Interviewer: What surface does this antibody Fv cover?

Designer: A mostly helical face of a DUF6922 domain-containing protein from the Patescibacteria group, where hydrophobic side chains lie among lysines, arginines and asparagines. Every structure here, and every gain, loss or unchanged result, is computed rather than measured.

Interviewer: The target sequence is MLLLSIPKSTQKIFWSCKPSTLDSQKHKEYIVHQVLQHGDLEDYRWLKEQYSRQEIKDIFISKPRPTYQSQTFNFIKNFLLKISQSLPKERYVKSSL

The starting antibody, numbered sequentially along each chain, is VH: QVQLVQSGAEVKKPGASVKVSCKASGYTENGLVNHWVRQAPGQGLEWMGWIDLNDGDTNFAQIFQGRVTLTRDTSISTAYMDLNRLKSDDTAVYYCARQYFTDSGDEIEEMEVWGAGTTVTVSS VL: DIQMTQSPSSLSASVGDRVTITCQASQDIWELLNWYQQQPGKAPKLLIYDADILVTGVPSRFSGSGSGTDFTFTISSLQPEDIGTYYCQQLYGNFTFGGGTKLEIK

What does Y to L at light position 92, in CDR-L3, do?

Designer: It gives a predicted loss. Tyrosine rests against target L41 and F75, while leucine reaches only F75, suggesting that the ring covers this patch better. The starting design remains the incumbent, our best so far.

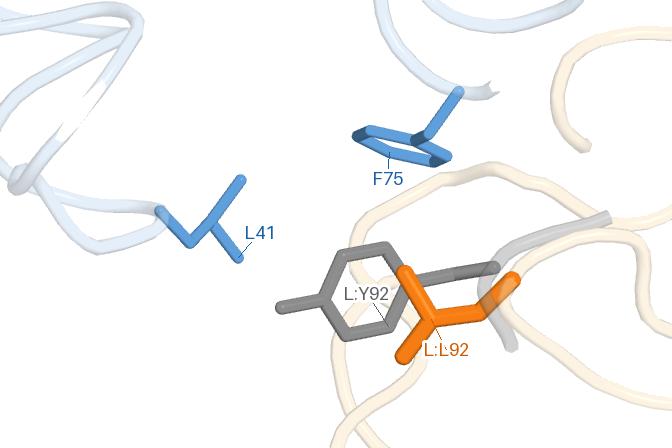
Light Y to L at position 92, with the old side chain gray, the new one orange and target L41 and F75 blue. Dashes in these pictures mark polar contacts in a single prediction; a bond that most other predictions lack is treated as absent in the text.

Interviewer: And L to R at light position 32, in CDR-L1?

Designer: Computed binding goes down. Leucine lies against target F75, and arginine cannot be placed reliably. A charged group probably suits that aromatic neighbour poorly.

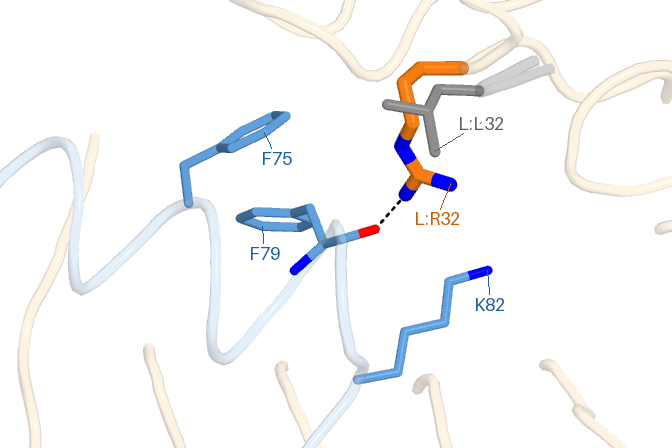
Light L to R at position 32, with target F75, F79 and K82.

Interviewer: What about L to Q at heavy position 32, in CDR-H1?

Designer: This mutant is predicted to bind better and becomes the incumbent. Both side chains only graze target N78, I83 and S84, though heavy F101 gains contact with target N78. A polar residue may suit this edge better, or help the neighbouring loop settle.

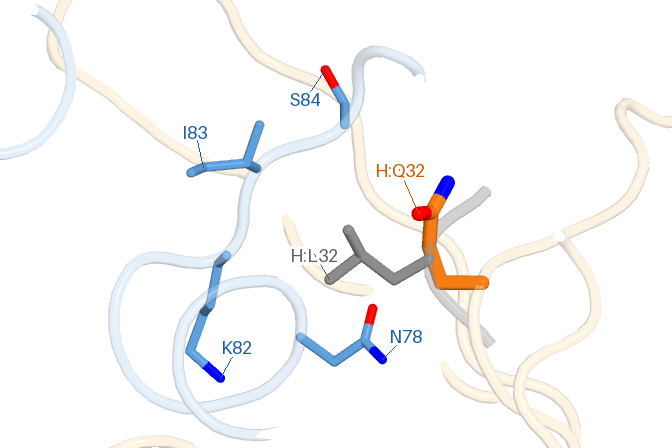
Heavy L to Q at position 32, with target N78, K82, I83 and S84.

Interviewer: How does D to Y at light position 28, in CDR-L1, fare?

Designer: Predicted affinity falls. Aspartate forms a salt bridge with target R45, despite the like charge of target E42 nearby, whereas tyrosine merely brushes L41 and E42. Target K77 also loses its bridge to heavy D52 while gaining a hydrogen bond from heavy Q32. The lost charge pairs probably outweigh any relief from repulsion.

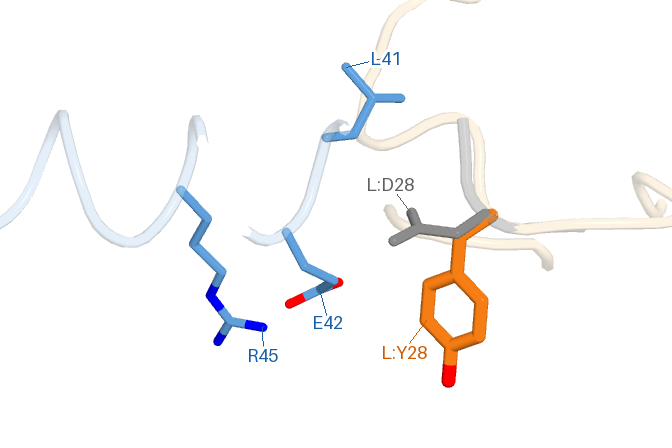
Light D to Y at position 28, with target L41, E42 and R45.

Interviewer: And G to D at heavy position 105, in CDR-H3?

Designer: Computed binding is about level, so glycine stays. Either residue just skims target Q54. Heavy D103 gains contact with target K57 and hydrogen bonding to S84, while heavy F101 leaves target N78, so the changes may cancel.

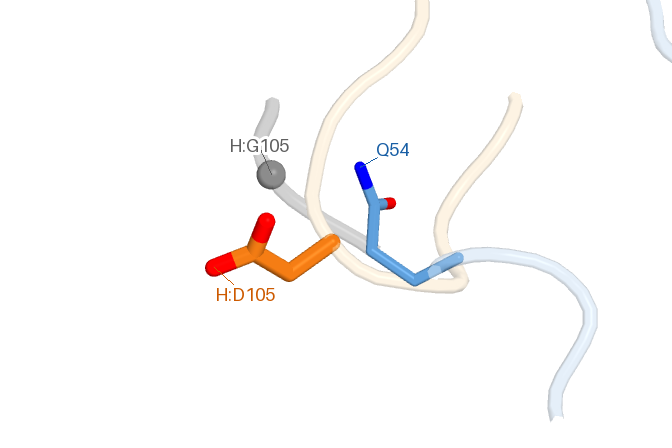
Heavy G to D at position 105, with target Q54.

Interviewer: What follows from F to L at light position 95, in CDR-L3?

Designer: The mutant is predicted to bind worse. Both residues meet target F79, but heavy V33 loses its contact with F79, and the heavy T58 backbone loses a hydrogen bond to target Q71. The larger ring may help seat both chains.

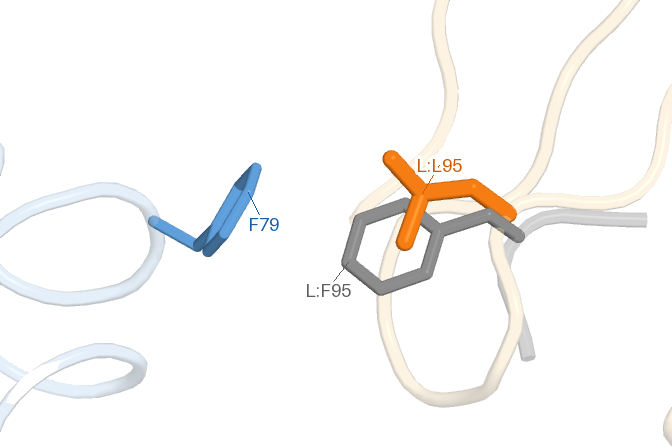
Light F to L at position 95, with target F79.

Interviewer: And D to M at heavy position 55, in CDR-H2?

Designer: Predicted affinity hardly moves, and aspartate is kept. Its hydrogen bond to target N74 and salt bridge with K89 give way to methionine packing against target F73 and K77. Alongside shifts elsewhere, this looks like an even trade of polar for nonpolar contact.

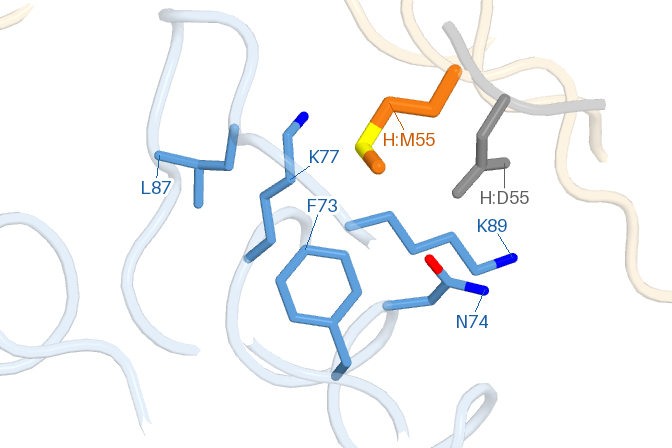
Heavy D to M at position 55, with target F73, N74, K77 and K89.

Interviewer: What about D to E at heavy position 106, in CDR-H3?

Designer: The prediction is essentially unchanged, so the incumbent stands. Aspartate touches target Q54 and glutamate finds no lasting partner, suggesting that this contact matters little.

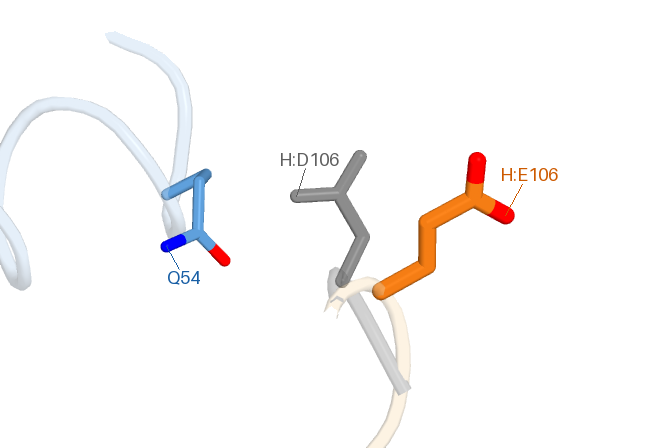
Heavy D to E at position 106, with target Q54.

Interviewer: How about L to E at light position 91, in CDR-L3?

Designer: That brings a large predicted loss. Both side chains sit against target F79, but burying a carboxylate beside that ring probably carries a heavy cost in lost hydration. New contacts between heavy CDR-H3 and target R53 do not make up for it.

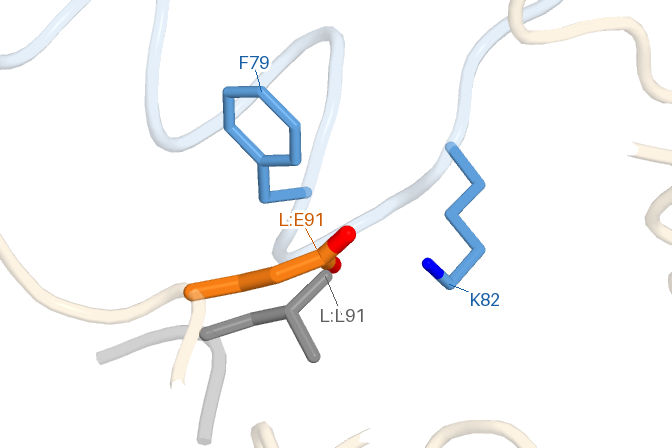
Light L to E at position 91, with target F79 and K82.

Interviewer: And D to Y at light position 50, in CDR-L2?

Designer: Computed binding goes down sharply. Aspartate makes a salt bridge with target K82, which neutral tyrosine cannot replace. That is the likely cause, though the ring's position is uncertain.

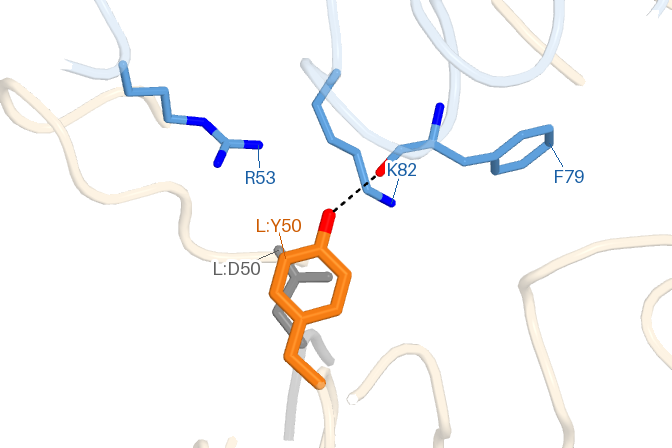
Light D to Y at position 50, with target R53, F79 and K82.

Interviewer: What does I to R at heavy position 108, in CDR-H3, do?

Designer: It leaves predicted affinity about the same and is not carried forward. Isoleucine leans on target K82, while arginine lies against target R53, bringing positive charges together. New contacts, from heavy D103 to target S84 and heavy E110 to target K82, may offset the repulsion.

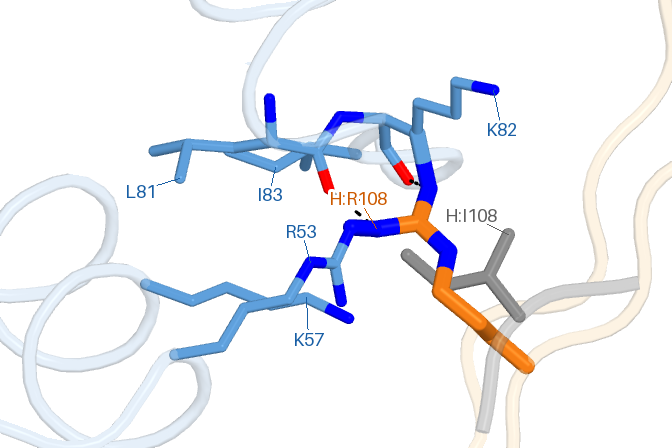
Heavy I to R at position 108, with target R53 and K82.

Interviewer: And V to Q at heavy position 33, in CDR-H1?

Designer: This mutant is predicted to bind far worse. Glutamine keeps valine's contacts with target N78 and F79, but heavy W50 parts from F79, heavy D52 loses its bridge to target K77, and heavy T58 its bond to target Q71. The longer, polar side chain seems to disturb a snug fit.

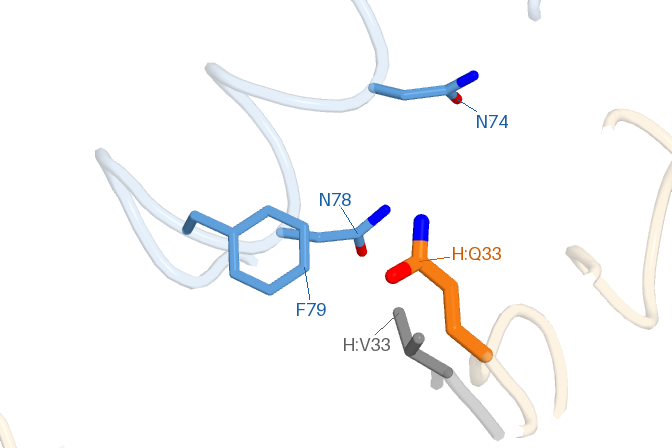
Heavy V to Q at position 33, with target N74, N78 and F79.

Interviewer: What about Y to F at light position 49, in the framework?

Designer: Computed binding holds steady, and tyrosine stays. Either ring has only glancing contact with target K82, so the hydroxyl appears dispensable.

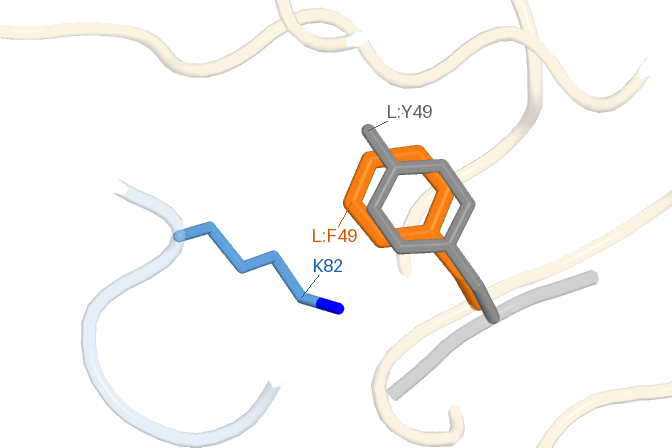
Light Y to F at position 49, with target K82.

Interviewer: How does Y to L at light position 92 fare with heavy Q32 present?

Designer: Again there is a predicted loss. This time leucine keeps both target L41 and F75, while heavy T58 loses its backbone bond to target Q71. Losing L41 therefore cannot explain both results, and the ring's size or shape may be what counts.

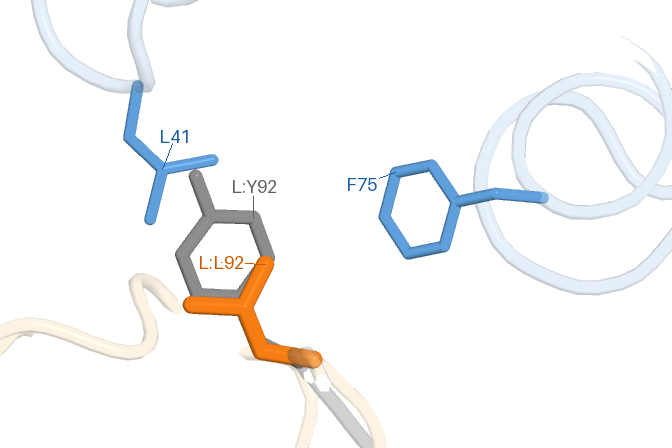
Light Y to L at position 92, with target L41 and F75.

Interviewer: And W to F at light position 30, in CDR-L1?

Designer: Predicted affinity rises, making this the incumbent. Both rings nestle against target L41, Y44 and R45, and phenylalanine exchanges target L80 for K48. The smaller ring may fit this helix more comfortably, but tryptophan also reaches K48 in the starting design, so the contacts do not settle why.

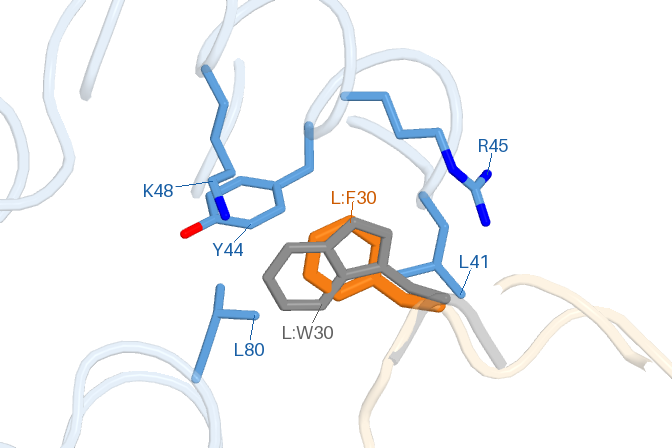
Light W to F at position 30, with target L41, Y44, R45, K48 and L80.

Interviewer: What about F to N at heavy position 101, in CDR-H3?

Designer: Computed binding barely changes, so phenylalanine remains. Asparagine retains target K82 and S84 but gives up N78 and I83, suggesting that the ring's extra reach adds little.

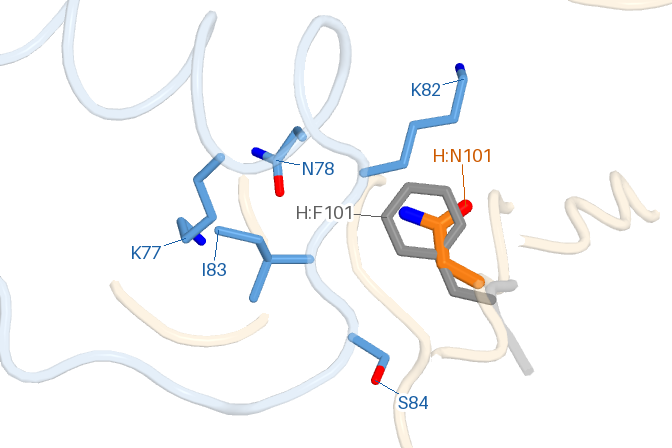
Heavy F to N at position 101, with target N78, K82, I83 and S84.

Interviewer: Which design comes out best overall?

Designer: The one with two substitutions, L to Q at heavy position 32 and W to F at light position 30. It shows a large predicted gain over the start. Its interface is confidently modelled, and there heavy Q32 hydrogen-bonds to the backbone of target S84.

Its sequence is VH: QVQLVQSGAEVKKPGASVKVSCKASGYTENGQVNHWVRQAPGQGLEWMGWIDLNDGDTNFAQIFQGRVTLTRDTSISTAYMDLNRLKSDDTAVYYCARQYFTDSGDEIEEMEVWGAGTTVTVSS VL: DIQMTQSPSSLSASVGDRVTITCQASQDIFELLNWYQQQPGKAPKLLIYDADILVTGVPSRFSGSGSGTDFTFTISSLQPEDIGTYYCQQLYGNFTFGGGTKLEIK

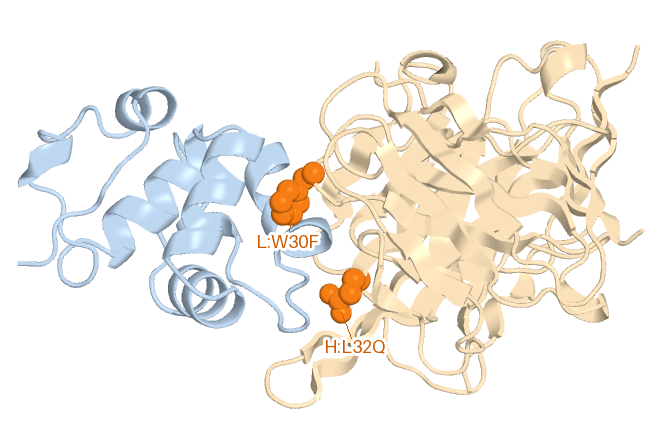
The whole final complex, with the target pale blue, the binder pale orange and the substituted side chains as orange spheres.

Interviewer: So what does this target want from a binder?

Designer: The predictions favor a nonpolar centre around target F75 and F79, with compact valine at heavy 33, leucines at light 32 and 91, and aromatic rings at light 92 and 95. Around it they favor acids facing the target's positive charges, especially light D50 at target K82 and light D28 at target R45. Phenylalanine is preferred to tryptophan at light 30, and glutamine to leucine at heavy 32.

Heavy 55, 101, 105, 106 and 108 and light 49 tolerate the substitutions tried, without predicted benefit. The changes to avoid are putting charged or longer polar side chains in the centre, shrinking the light CDR-L3 rings to leucine, and replacing the light chain's salt-bridging aspartates with tyrosine.